The surface this nanobody covers is a patch of helix and loop on a small regulatory protein, with a hydrophobic middle and charged edges. Every binding outcome below, like every structure, comes from computation and has not been measured.

The target sequence: MRTRTRPNQDIRDMLKDNGLTQWDLCKALELSEMTLYRRLRDELPEDQKQEYMKVIERLITLNA

The starting nanobody: QVQLVESGGGLVQPGGSLRLSCVASGFTSIGIYMNWFRQAPGKEREFVAGVYWLTGTTYYADSVKGRFTVSRDDAKNTVYLQMNSLKPEDTGVYYCKRENPFSGKELWGQGTQVTVSS

Predicted structure:
Amino acid sequence: MRTRTRPNQDIRDMLKDNGLTQWDLCKALELSEMTLYRRLRDELPEDQKQEYMKVIERLITLNA
Amino acid sequence: QVQLVESGGGLVQPGGSLRLSCVASGFTSIGIYMNWFRQAPGKEREFVAGVYWLTGTTYYADSVKGRFTVSRDDAKNTVYLQMNSLKPEDTGVYYCKRENPFSGKELWGQGTQVTVSS
């Protein structure tokens, strides 16, 4: 049975693989958990997705 | 309870230098723009310079390129505006503005007066 892929699985995996949560992303962006949940519910346009990826990369660096 | 506090304004002769600071307190957001605007008496507020905190990319109005430098200190949550070769035309109140493109939130500081005069 294949693993089900959720929208924005790449963002979700990047957080998990680096010991980060969506809450960490919410704090970094000053978003509520509901707002971030809503945004990740549907696949983000690529340009917007890359902005979230840059934030996560920065968070990884700050936690190093 | 996010606040922006500008400092470093004053009276300076033409050709002089000033360094403005904008200290941000009460937040740790990294996906924001920190911009400087200025307003001369009788004129509209205009963009001067800024930085995108996430990438460190800086932006300058044509009128200040080569004379002004924006920098940041991540540890102090502070953005600086180094103003060199000041001209009377640079006179005005300088404001720090924080823009969060993810949340759509904006915040202005109270401003600091810069006067370039003989």

Residues are numbered sequentially along each chain, not by an antibody scheme. The target's helices offer nonpolar A28, L29, V55 and L59, bordered by E51, K54 and R58, and a loop presents acidic E30.

In the binder's CDR1, I30 lies against this patch and pairs its backbone with that of target A28. From CDR3, F102 nestles among target L29, E51, Y52 and V55, while R98 forms a salt bridge with target E30. Framework D74 forms another with target R58. Each step is compared with the baseline, the best design so far.

We begin with S103R in CDR3, where the serine only grazes target L29, E30 and L31. One would expect this variant to bind much more weakly than the baseline. No reliable pose emerges, so there are no new contacts to read. Arginine may be too long for the spot, despite the acid nearby.

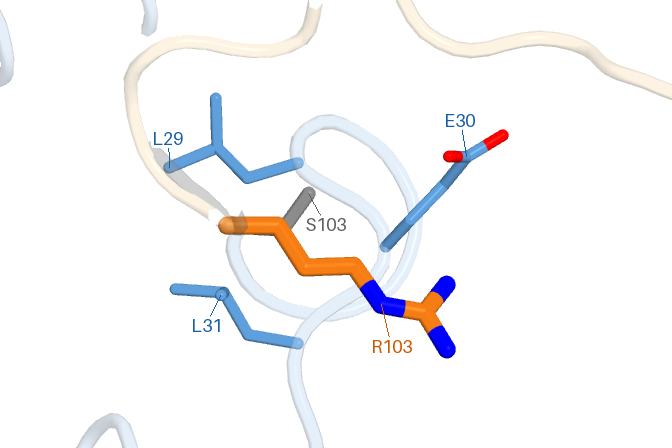
S103R beside target L29, E30 and L31, with the old side chain in gray, the new one in orange and target residues in blue. Throughout, dashed lines are the polar contacts of just the one model drawn; the text follows the consensus of the predictions, so the two can differ.

S103N replaces the same lightly touching serine. Judged against the baseline, its predicted hold on the target is firmer. The asparagine hydrogen-bonds to the backbone of target E30, probably because its amide reaches a little farther than a hydroxyl. N103 joins the baseline.

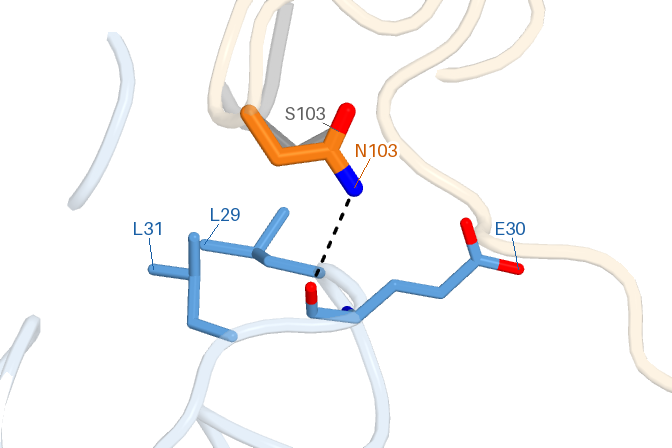
S103N with target L29, E30 and L31.

The next step pairs G31A with L54V. The CDR1 glycine brushes target A28 and L29, and the CDR2 leucine rests on target K54, V55 and R58. With both replacements, the binder is predicted to bind more readily.

A31 adds a backbone hydrogen bond to target A28 and packs on L29. V54 keeps target K54 and V55 but releases R58. Elsewhere, binder I30 reaches target L62, and binder Y52 loses its hydrogen bond to E51. Alanine may steady CDR1 and valine may let it settle closer, but the credit can't be divided. Both carry forward.

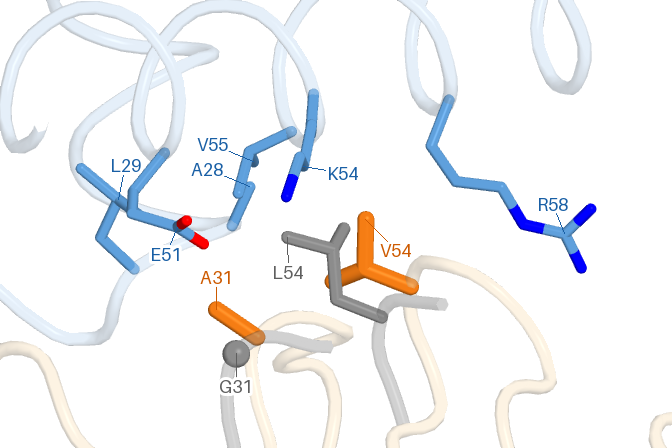
G31A and L54V with target A28, L29, E51, K54, V55 and R58.

V54Q puts a longer, polar side chain where valine meets target K54 and V55. The computed effect on binding is a large reduction. Glutamine keeps both contacts and adds a hydrogen bond to the K54 backbone, yet binder I30 and A31 lose their backbone bonds to target A28. The extra length probably pushes CDR1 out of position.

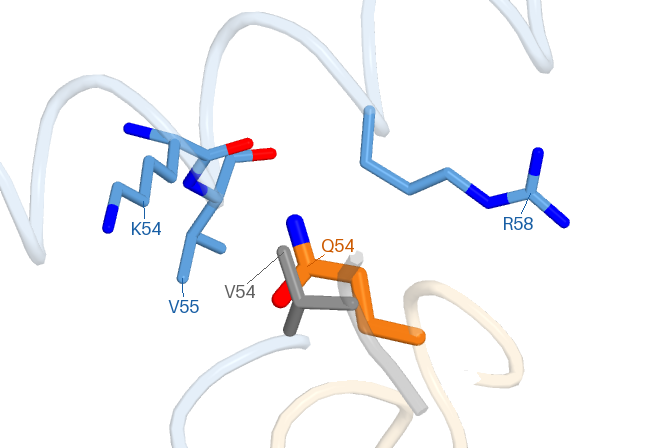
V54Q with target K54, V55 and R58.

V54F swaps the same valine, on target K54 and V55, for an aromatic ring. One would expect much weaker binding than with the baseline. The ring also reaches target R58, but both CDR1 backbone bonds go again, and binder I30 slips off target L59. Bulk here seems costly whether it is polar or greasy.

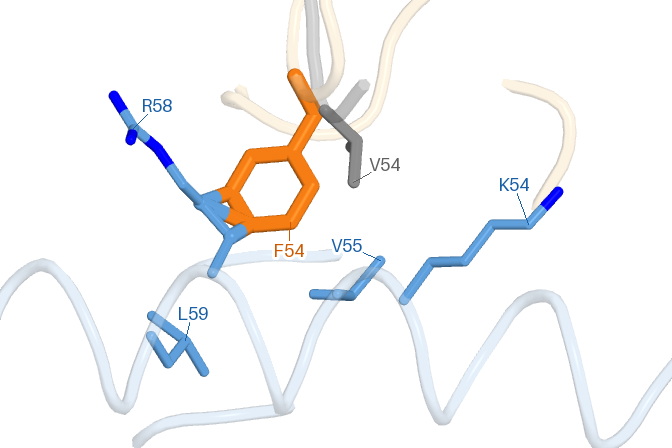
V54F with target K54, V55, R58 and L59.

N103R replaces the asparagine that bonds to the backbone of target E30. Against the baseline, the modelled hold is looser. Arginine preserves that bond and packs on E30 too, so the contacts don't explain the drop. Restraining such a flexible side chain may carry a cost.

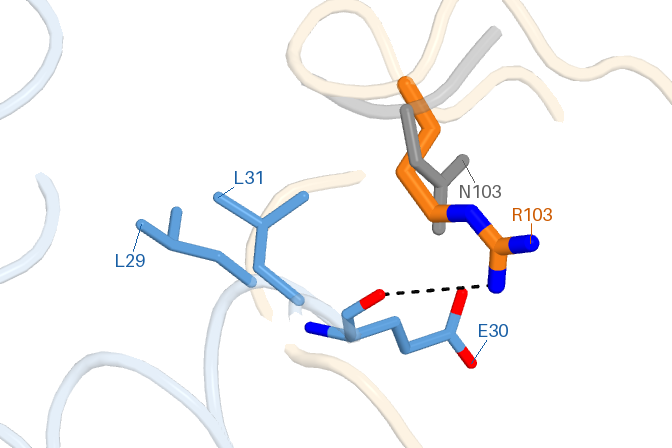
N103R with target L29, E30 and L31.

S29A and N103L come together. The CDR1 serine hydrogen-bonds to the backbone of target A28 and leans on E30, while the asparagine bonds to the E30 backbone. The binder is now predicted to bind far less readily. A29 still touches target E30 and L103 packs on target L31, but neither side chain can hydrogen-bond. That likely matters, though we can't tell which loss matters more.

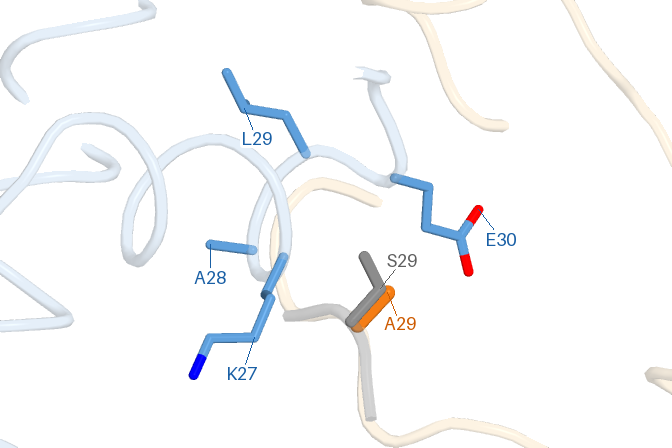
S29A with target K27, A28, L29 and E30.

Y52F and V54I both alter CDR2, where the tyrosine skims target E51 and V55 and the valine sits on K54 and V55. The predicted effect is a steep reduction in binding. F52 finds no lasting contact, I54 trades target K54 for R58, and both CDR1 backbone bonds to A28 disappear. This echoes the other enlargements of V54, although the missing hydroxyl may contribute.

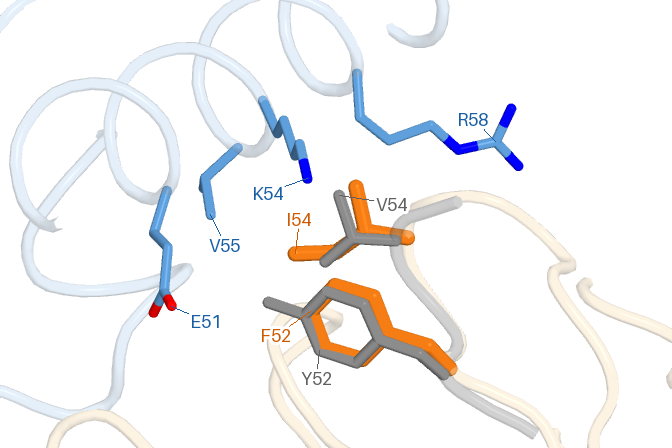
Y52F and V54I with target E51, K54, V55 and R58.

N100Q lengthens a CDR3 residue that hydrogen-bonds to target E30 and to the backbone of target L29. One would expect this variant to bind far more weakly than the baseline. Glutamine keeps only the L29 bond, suggesting that one extra methylene puts the amide in a poorer position.

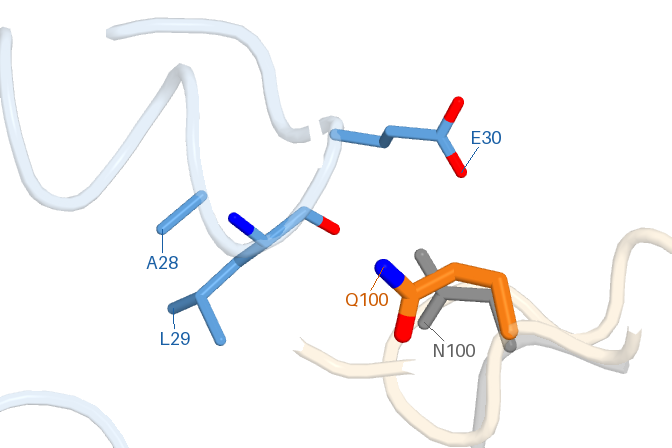
N100Q with target A28, L29 and E30.

S29L replaces the serine that bonds to the backbone of target A28 and touches E30. The predicted hold is about as firm as the baseline's. The leucine makes no stable contact, and binder I30 loses its backbone bond to A28 along with its packing on target V55 and R58, while binder A31 picks up V55. The contacts don't explain why so much change costs so little. The baseline keeps its serine.

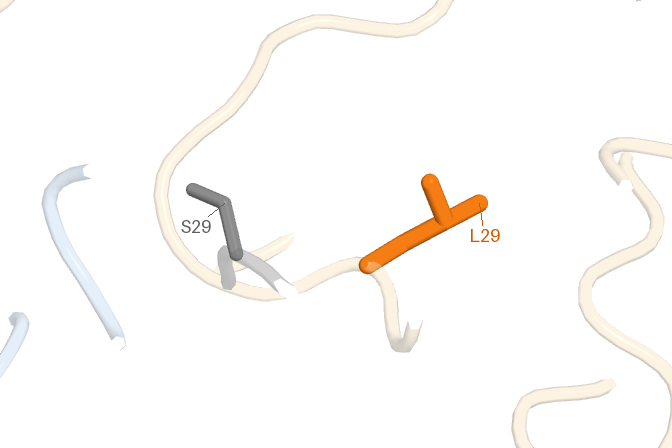
S29L, with the old binder laid onto the new pose and no target residue close enough to draw.

N103K exchanges the amide bonded to the backbone of target E30 for an amine. The binder is predicted to bind much less readily. Lysine merely brushes target E30 and L31, with no hydrogen bond or salt bridge. As with arginine, a long, positive side chain seems a poor substitute for asparagine.

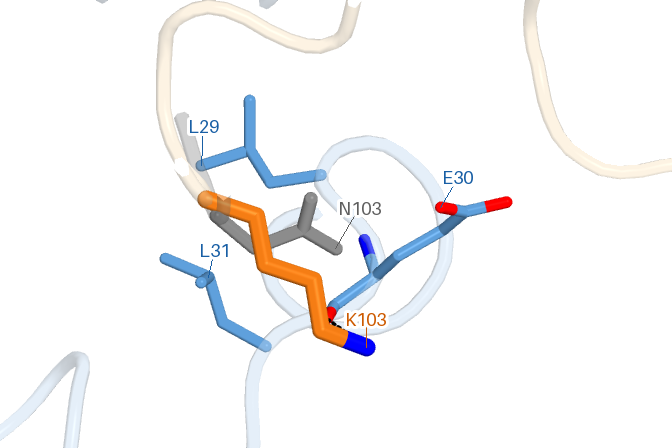
N103K with target L29, E30 and L31.

Y52R changes the binder tyrosine that lightly touches target E51 and V55. The computed effect on binding is a reduction. Arginine forms a salt bridge with E51 but also lands near the positive target K54, and that repulsion may outweigh the gain.

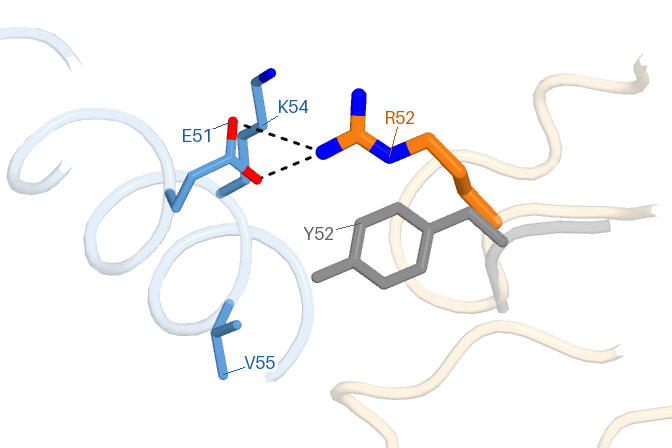
Y52R with target E51, K54 and V55.

I30M arrives with T55H. Besides its backbone bond, the isoleucine packs on target A28, V55, R58, L59 and L62, while the CDR2 threonine hardly meets target K54. One would expect the pair to bind much more weakly than the baseline. H55 packs on K54, and M30 keeps the backbone bond but stops packing on A28 and V55. Thinner coverage of the patch is a plausible cause, though the histidine could also be responsible.

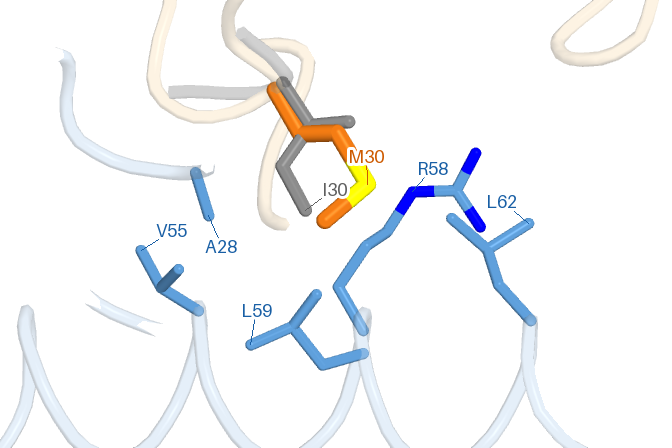
I30M with target A28, V55, R58, L59 and L62.

I30F puts a ring in place of that same isoleucine spanning the hydrophobic patch. Judged against the baseline, the modelled hold is firmer. Phenylalanine keeps the backbone bond and all the packing partners, and its broad face probably fills the space better. Binder S29 shifts its hydrogen bond from target A28 to E30, and binder K105 gains a salt bridge with E30. F30 enters the baseline.

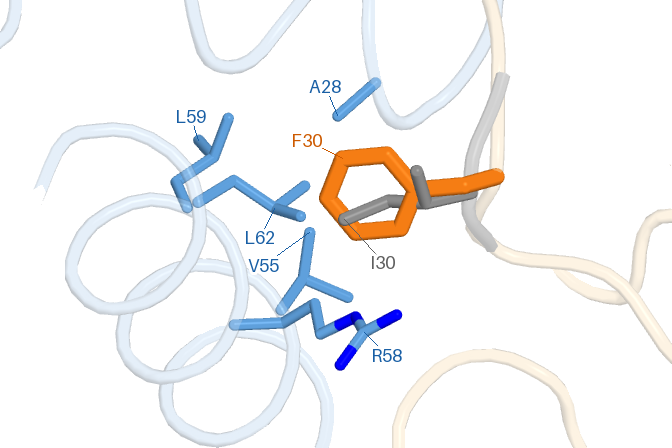
I30F with target A28, V55, R58, L59 and L62.

S29A and F30V shrink two neighbors: the serine that touches target A28 and bonds to E30, and the ring covering the patch. The binder is now predicted to bind less readily. A29 only packs on target E30, and V30 retains just A28. The binder also loses the K105 salt bridge and T55's packing on target K54. Valine looks too short to reach the far helix, but its effect isn't separated from the alanine's.

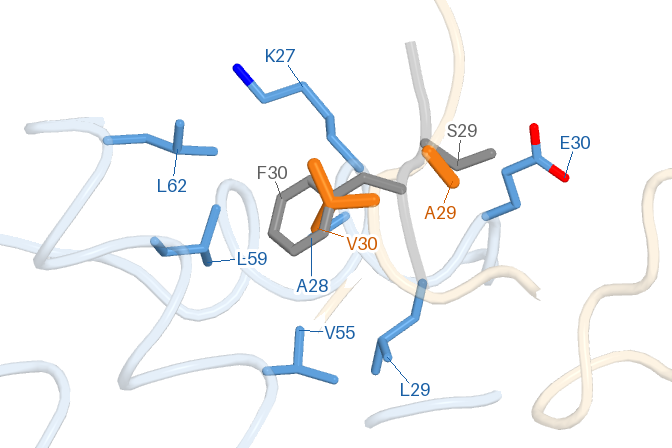
S29A and F30V with target K27, A28, L29, E30, V55, L59 and L62.

V54Q and N103K together replace the valine on target K54 and V55 and the asparagine bonded to the E30 backbone. The predicted effect is a large reduction in binding. No dependable pose is found, which fits the poor showing of each replacement alone.

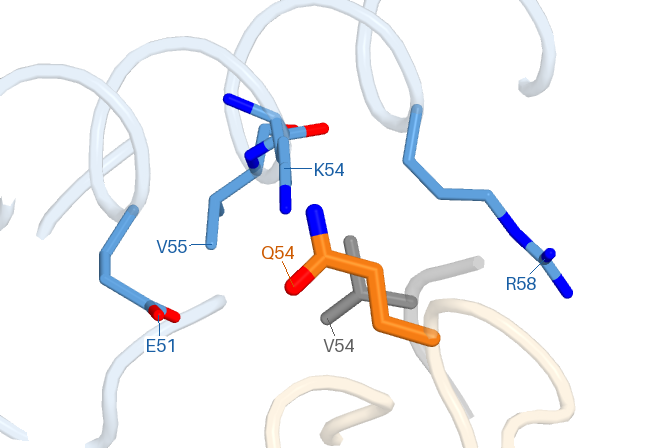
V54Q with target E51, K54, V55 and R58.

The best design overall carries I30F, G31A, L54V and S103N. It is predicted to bind far better than the start, with a confidently modelled interface.

Its sequence: QVQLVESGGGLVQPGGSLRLSCVASGFTSFAIYMNWFRQAPGKEREFVAGVYWVTGTTYYADSVKGRFTVSRDDAKNTVYLQMNSLKPEDTGVYYCKRENPFNGKELWGQGTQVTVSS

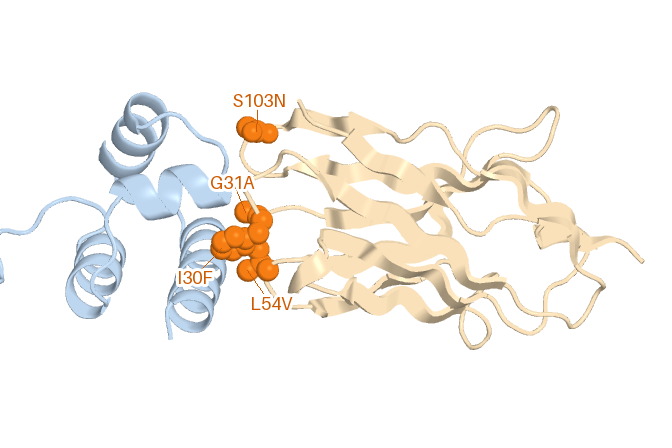
The final complex, with the target in pale blue, the binder in pale orange and the side chains that differ from the start as orange spheres.

For this target, the predictions favor a broad hydrophobic side chain at binder position 30, with phenylalanine the best tried, covering target A28, V55, R58, L59 and L62. Next to it, they favor a small A31, with both backbones bonded to target A28, together with a compact valine at binder position 54. Binder F102 and the D74 salt bridge also support the interface, though neither is varied here.

Around target L29 and E30, the predictions favor short, neutral amides: asparagines at binder positions 100 and 103, bonding to the target's backbone. Binder R98 and K105 supply the countercharge for E30, and position 29 appears more tolerant, accepting serine or leucine.

They disfavor enlarging binder V54, lengthening N100, and placing a long, positive side chain at position 103 or arginine at 52. On this surface, a new contact can cost more than it brings, especially when CDR1 shifts to make room for it.